The target is a thioesterase domain-containing protein from a marine sediment metagenome.

Target sequence: MEIEDYTEVHVRAEDVDFMSIVHFNEYLNYFDFGFVSITSKLNFNVFESVKNGIVFPVKKVEIEYANSAIFGDIIKVHSRLLKIGNTSMTFAHECYRKSDNVLLTKGVMVRLIMDMNTNKLIKITEFFKHLI

Starting nanobody, numbered sequentially along its chain: QVQLQESGGGLVQAGGSLRLSCAASGSVYNMFLTGWYRQAPGKQRELLASITSGGGTKYADSVKDRFTISRDNAKNTVYLQINSLKPEDTAVYYCNSFVDTGGDDLDDYWGQGTQVTVSS

Predicted complex (target, then binder):
């Protein structure tokens, strides 16, 4: 069984560059929305975790750009949990334009779990001890 | 493949100081999060201080005025300066580090420990 989720993001005027296309770094924000979305399928809430001092730093990003998006486009973000390591989680994210299902970007994000109150990395299996 | 080696322990008079070193060897990209612990015979291992690769530090209250953790990223080494030593500081001191080997994941490693003995 694959853990996955979908969410939608509206391209805003502030997301586009002087070429009138979504600036390359904005896709990282769209991936981040995908991460927030998929955590409901992992039985936790990012915003509640952050309130308790638990954060999910990005260790590594790989991203490939296929097509451009413009202001007013709706982007479907497909997110999948690819693997769980000792201290890392790897998520796949793909952004499609909703109107025609054209692939815009795809990538992976490697995230850690850190307790800011104690300067501790939390092992993934310990964080998800009661999930599956 | 990655090994941590503690050094700098030994016998010291009460009131003295030692500098402990934890050196990482092998395929080390950085020491992402490193902690110094100690364990006296019959007691639980206790965390004394930690340092992140960016230099953020935390200390146990029992030692925060006497112990200082620091790092030399170029040498893949983390230090613990232990001052104003008391006989109750006698223990084996251990280093634990989450070491980044260049992959996606971080594994933690423990050294073998270094004995600190404080005589009265």
């Amino acid at each position: 069984m694959e853990i996955e989720d979908y969410t939608e993001v509206h391209v805003r005027a502030e997301d586009v560059d002087f070429m009138s296309i979504v600036h390359f770094n904005e896709y990282l924000n769209y991936f981040d929305f995908g991460f927030v979305s998929i955590t409901s399928k992992l039985n936790f809430n990012v915003f509640e975790s952050v309130k308790n001092g638990i954060v999910f730093p990005v260790k590594k990003v790989e991203i490939e750009y296929a097509n451009s998006a413009i202001f007013g486009d709706i982007i479907k973000v497909h997110s999948r949990l690819l693997k769980i390591g000792n201290t890392s989680m790897t998520f796949a994210h793909e952004c499609y334009r909703k109107s025609d299902n054209v692939l815009l970007t795809k990538g992976v994000m490697v995230r850690l779990i850190m307790d800011m109150n104690t300067n501790k990395l939390i092992k993934i299996t310990e964080f998800f001890k009661h999930l599956i | 493949q990655v090994q941590l080696q503690e050094s700098g322990g030994g016998l010291v008079q009460a009131g003295g100081s030692l500098r402990l070193s934890c050196a990482a060897s092998g395929s080390v990209y950085n020491m992402f999060l490193t902690g110094w612990y100690r364990q006296a015979p019959g007691k639980q291992r206790e965390l004394l201080a930690s340092i992140t690769s960016g230099g953020g530090t935390k200390y146990a209250d029992s030692v925060k005025d006497r112990f200082t953790i620091s790092r030399d990223n170029a040498k893949n080494t983390v230090y613990l300066q232990i001052n104003s030593l008391k006989p109750e500081d006698t223990a084996v001191y251990y280093c634990n580090s989450f070491v980044d080997t260049g992959g996606d994941d971080l594994d933690d490693y423990w050294g073998q420990g270094t004995q600190v003995t404080v005589s009265s």

All structures and effects here come from comparing computed models of the interface, not from measurement.

## Candidate 1: D100E/D105L

In the binder's CDR3, Asp100 forms a salt bridge with target Lys59, while Asp105 sits against the target's Gly85–Ser88 loop, hydrogen bonding to its backbone and hydroxyls. Mutating both is predicted to be strongly deleterious. No reliable binding mode emerges. Leucine's inability to accept those hydrogen bonds is a plausible cause, though the two mutations are not separated.

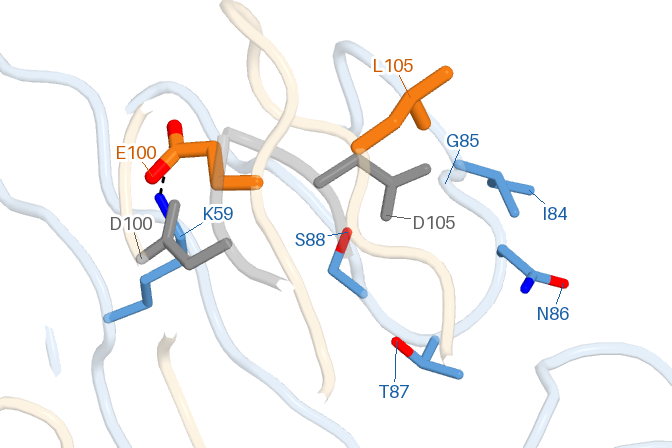
D100E/D105L near target Lys59 and Ile84–Ser88, with old side chains in gray, new ones in orange and target residues in blue. Each close-up shows one of several predicted models, with close polar atoms joined by dashes; a bond that most other predictions lack is treated as absent in the text.

## Candidate 2: G56N

Gly56 in CDR2 only grazes target Asn119. With asparagine here, predicted affinity increases. Asn56 hydrogen bonds to target Asn119 through both backbone and side chain, probably securing this edge of the interface, and binder Leu106 gains contact with target Leu121. This candidate becomes the parent sequence.

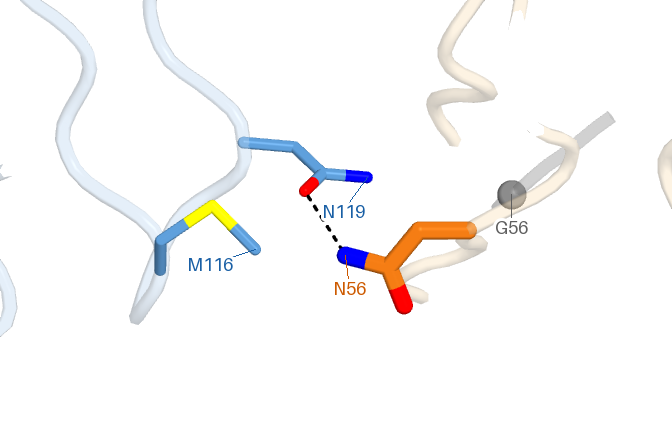
G56N beside target Met116 and Asn119.

## Candidate 3: T52V/F98I

Thr52 in CDR2 lightly touches target Met114 and Asn119, and Phe98 in CDR3 rests on target Thr87 and Leu121. The candidate is predicted to bind far worse. It cannot be placed with confidence, so contacts offer no explanation, although branched isoleucine may be a poor substitute for the flat ring.

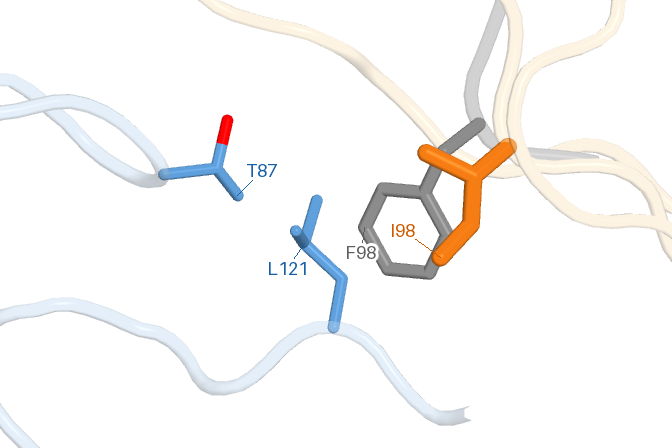
F98I with target Thr87 and Leu121.

## Candidate 4: S50T/N56T

Ser50 and Asn56, both in CDR2, hydrogen bond to target Asn119. Threonine at both positions is predicted to be neutral, and the parent sequence stays. Thr56 loses its bonds, while Thr50 keeps its own and adds packing. That packing, with a salt bridge from binder Asp108 to target Lys123, may offset the loss.

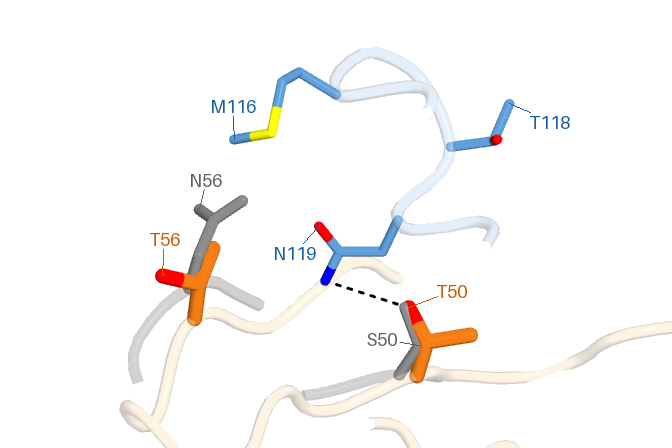
S50T/N56T around target Met116, Thr118 and Asn119.

## Candidate 5: G103L/D104E

In CDR3, the Gly103 backbone hydrogen bonds to target Lys59, and Asp104 pairs with target Lys60 and Lys83 while touching Val110. The predicted effect is negative. Leu103 loses the backbone bond, and binder Asn56 loses its bonds to target Asn119. Glu104 keeps both salt bridges but approaches target Glu62, so repulsion may add to the cost.

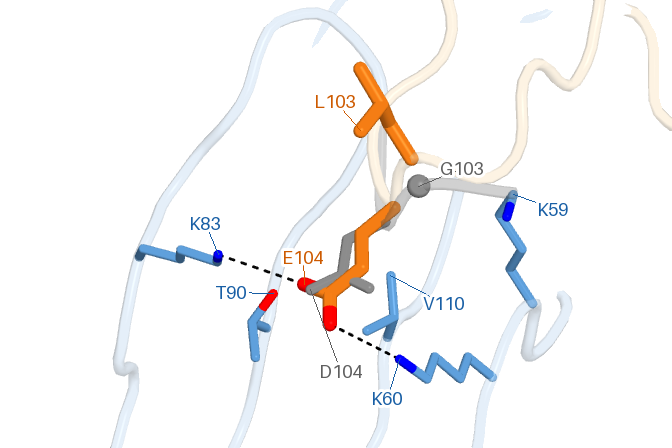
G103L/D104E among target Lys59, Lys60, Lys83 and Val110.

## Candidate 6: D105S

This mutation changes only binder Asp105, which hydrogen bonds to target Asn86, Thr87 and Ser88. Predicted affinity decreases sharply. The modelled complex has no dependable arrangement, suggesting that a short, neutral hydroxyl cannot replace the carboxylate as an anchor in this loop.

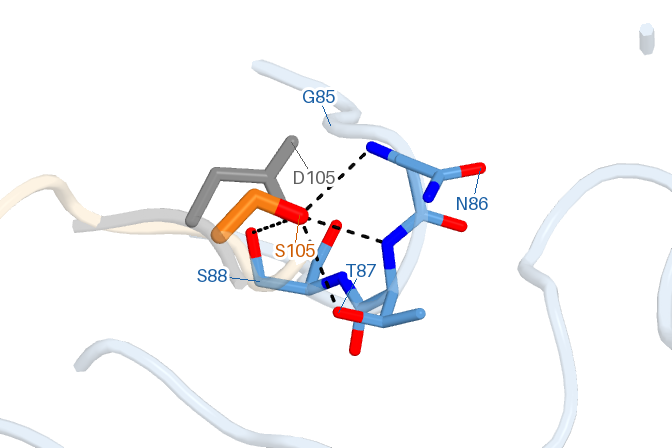
D105S at the target's Gly85–Ser88 loop.

## Candidate 7: L33W/F98L

Leu33 in CDR1 lies against target Asn119, Lys120 and Leu121, and binder Phe98 against target Thr87 and Leu121. The pair of mutations is predicted to be damaging. Trp33 gains a hydrogen bond to the backbone of target Thr118 but leaves Leu121, while Leu98 no longer reaches target Thr87. Poorer hydrophobic packing may be responsible, along with lost CDR2 hydrogen bonds to target Asn119.

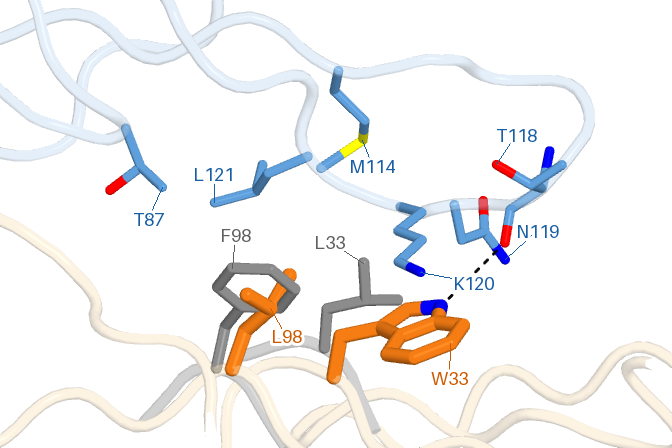
L33W/F98L with target Thr87, Met114 and Thr118–Leu121.

## Candidate 8: D104E/D105N

Binder Asp104 bridges target Lys60 and Lys83, and its neighbor Asp105 grips the target's Gly85–Ser88 loop. The predicted effect is strongly negative. Glu104 keeps the salt bridge only to Lys83, and Asn105 holds the loop backbone but loses the Thr87 hydroxyl. Since asparagine nearly matches aspartate in shape, the missing charge is a likely cause.

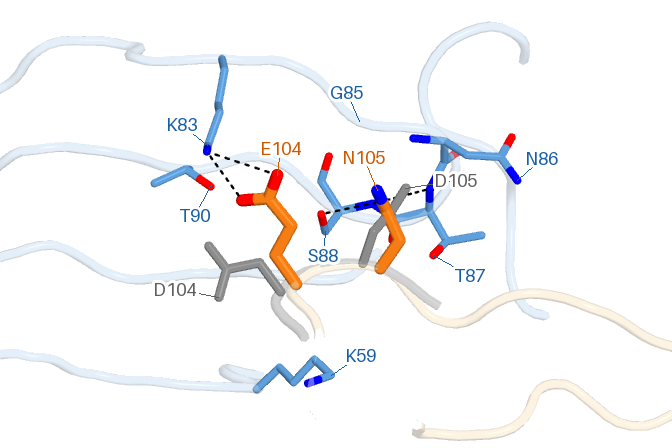
D104E/D105N near target Lys83 and Gly85–Ser88.

## Candidate 9: I51V/D108E

In the parent sequence, Ile51 of CDR2 barely reaches target Asn119, and Asp108 of CDR3 only brushes target Lys123. This candidate is predicted to bind better. Both new residues remain just as peripheral, so the contacts do not explain the gain. The two mutations join G56N in the parent sequence.

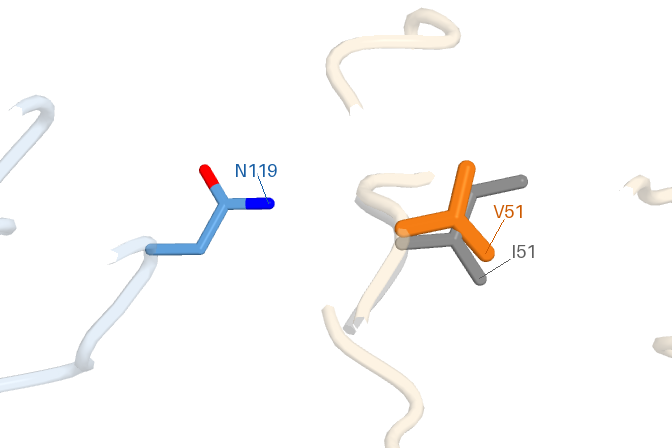
I51V with target Asn119.

## Candidate 10: N56L/D105S

Binder Asn56 hydrogen bonds to target Asn119, and binder Asp105 to the target's Gly85–Ser88 loop. Replacing them is predicted to be highly deleterious. Leu56 gives up its bonds and just skims target Met116. Ser105 still bonds to the loop backbone but loses the packing and the Thr87 hydroxyl. Given candidate 6, D105S could account for the decline alone.

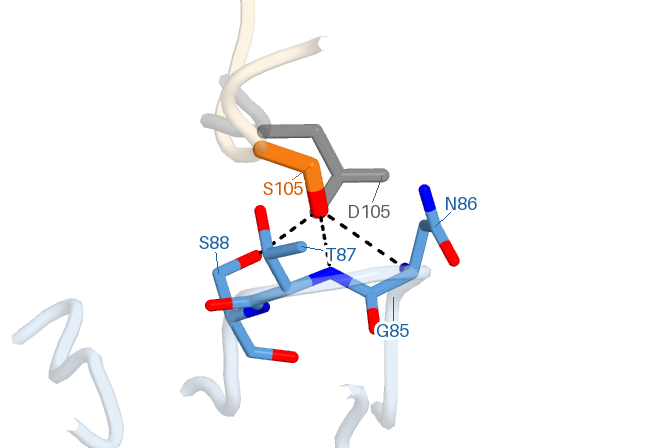
D105S against target Gly85, Asn86, Thr87 and Ser88.

## Candidate 11: T57N/D100G

Thr57 in CDR2 has marginal contact with target Asn119, whereas binder Asp100 lies against target Lys59 in a salt bridge. A large decrease in predicted affinity follows. Neither new residue keeps a stable contact with the target. The lost charge pair is the likelier cause, and glycine may also loosen CDR3.

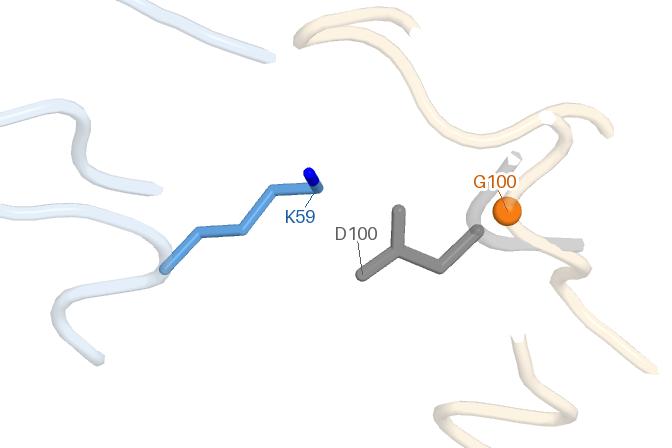
D100G beside target Lys59.

## Candidate 12: D104E/D105E

Binder Asp104 engages target Lys60, Lys83, Ser88 and Val110, while binder Asp105 occupies the adjoining target loop. Lengthening both acids is predicted to be tolerated, without a gain, so the parent sequence is kept. Glu104 loses only Lys60, and Glu105 retains most of the loop bonds. Set beside candidate 8, which also carries Glu104 but on an earlier parent, this points to negative charge as the requirement at position 105.

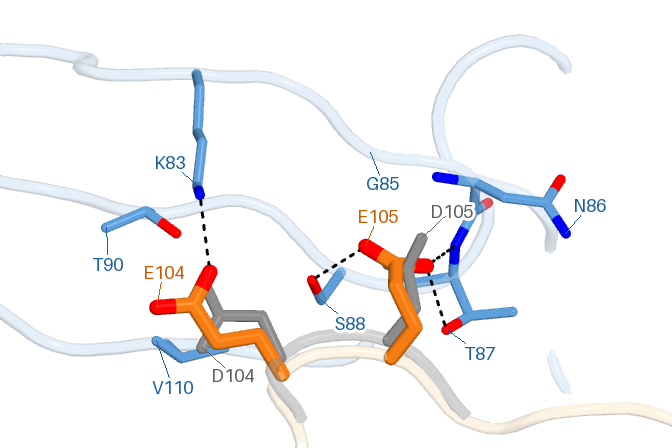
D104E/D105E with target Lys83, Gly85–Ser88 and Val110.

## Candidate 13: L106F

Leu106 in CDR3 nestles among target Lys59, Leu112 and Leu121, its backbone bonded to target Thr87. Phenylalanine is predicted to be severely damaging. The ring keeps the same partners, but binder Phe32 and Thr52 lose target Met114, and binder Asn56 loses a bond to target Asn119. The extra bulk probably shifts the rest of the binding surface.

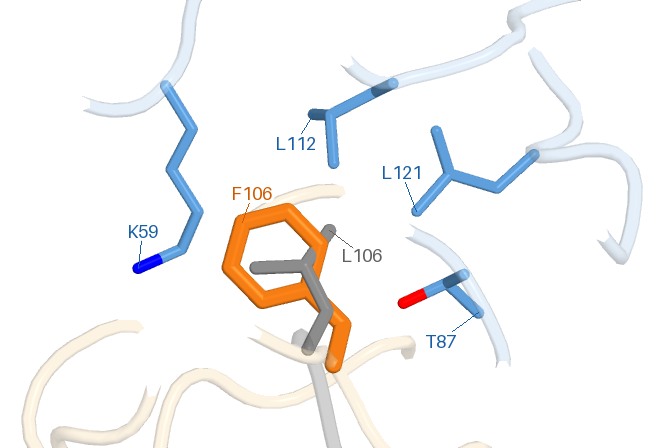
L106F among target Lys59, Thr87, Leu112 and Leu121.

## Candidate 14: T57V/G103R

Binder Thr57 grazes target Asn119, and binder Gly103 makes a backbone hydrogen bond to target Lys59. Predicted affinity is essentially unchanged, and neither mutation is carried forward. Arg103 preserves the bond that Leu103 lost, suggesting that this bond matters more than glycine itself. Binder Asp105 loses its bond to the target Thr87 hydroxyl at no apparent cost.

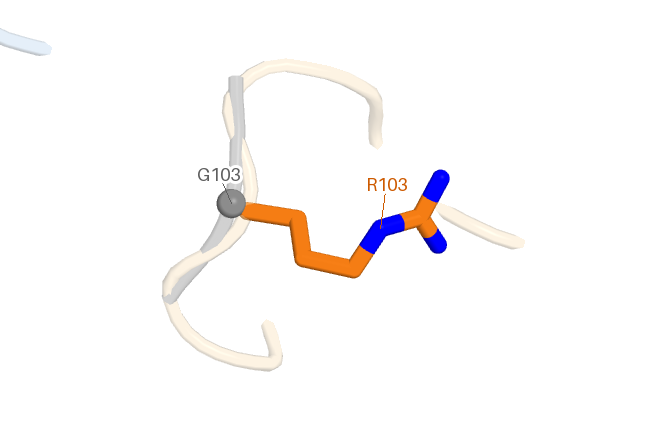
G103R, with no target residue near enough to be drawn.

## Candidate 15: T52F/D107E

Binder Thr52 now rests on target Met114, while Asp107 in CDR3 has no consistent partner. The candidate is predicted to bind much worse. Phe52 still meets Met114 and Glu107 stays unengaged, but binder Asn56 loses its bonds to target Asn119, and binder Lys58 leaves target Asn117. The large ring may push CDR2 out of position.

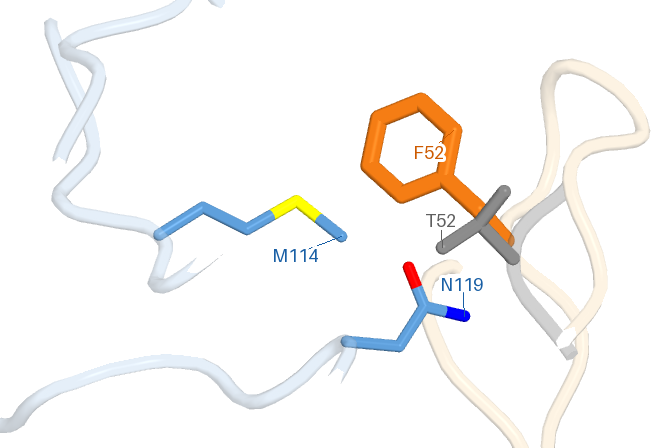
T52F near target Met114 and Asn119.

## Candidate 16: G54N/F98W

Gly54 in CDR2 makes no lasting target contact, and binder Phe98 now leans only on target Leu121. The combination is predicted to be beneficial. Asn54 remains free, while Trp98 spans target Thr87, Leu121 and Lys123. The broader ring is the likely source of the gain, although it is not tested alone. Both mutations are kept.

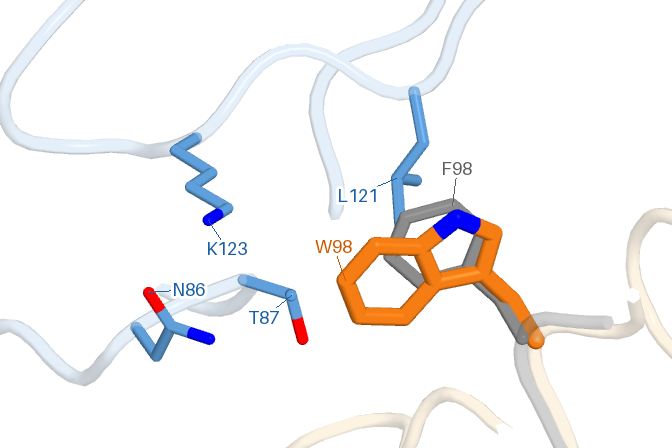
F98W with target Asn86, Thr87, Leu121 and Lys123.

## The resulting design

The best design carries I51V/G54N/G56N/F98W/D108E and is predicted to bind far better than the starting nanobody.

Its sequence: QVQLQESGGGLVQAGGSLRLSCAASGSVYNMFLTGWYRQAPGKQRELLASVTSNGNTKYADSVKDRFTISRDNAKNTVYLQINSLKPEDTAVYYCNSWVDTGGDDLDEYWGQGTQVTVSS

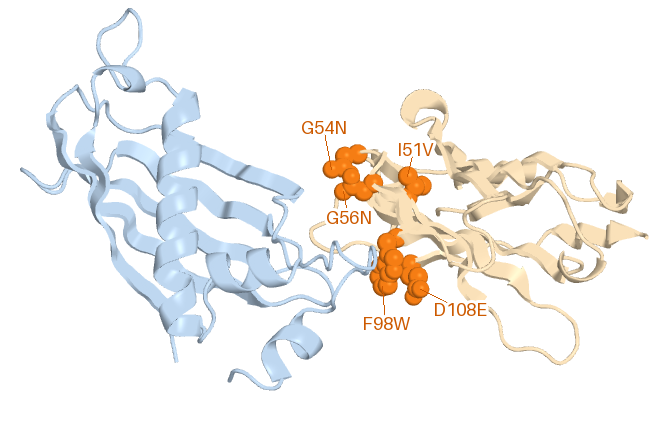
The whole complex, with the target in pale blue, the binder in pale orange and side chains that differ from the start as orange spheres.

The predictions favor an acidic CDR3. The clearest need is a carboxylate at binder position 105 for the target's Gly85–Ser88 loop. They also support keeping Asp100 and the backbone of position 103 against target Lys59, and an acid at 104 facing target Lys83.

Around target Leu112, Met114 and Leu121, the favored binder surface is hydrophobic: Phe32, Leu33, Leu106 and a broad aromatic at 98. In CDR2, compact polar residues suit positions 50 and 56 beside target Asn119, as does threonine at 52 against target Met114.

The firmest predicted liabilities are an uncharged residue at binder position 105 and phenylalanine at 106. Aliphatic residues at 98, large rings at 33 or 52, glycine at 100 and leucine at 103 also look unfavorable, though each appears only alongside another mutation.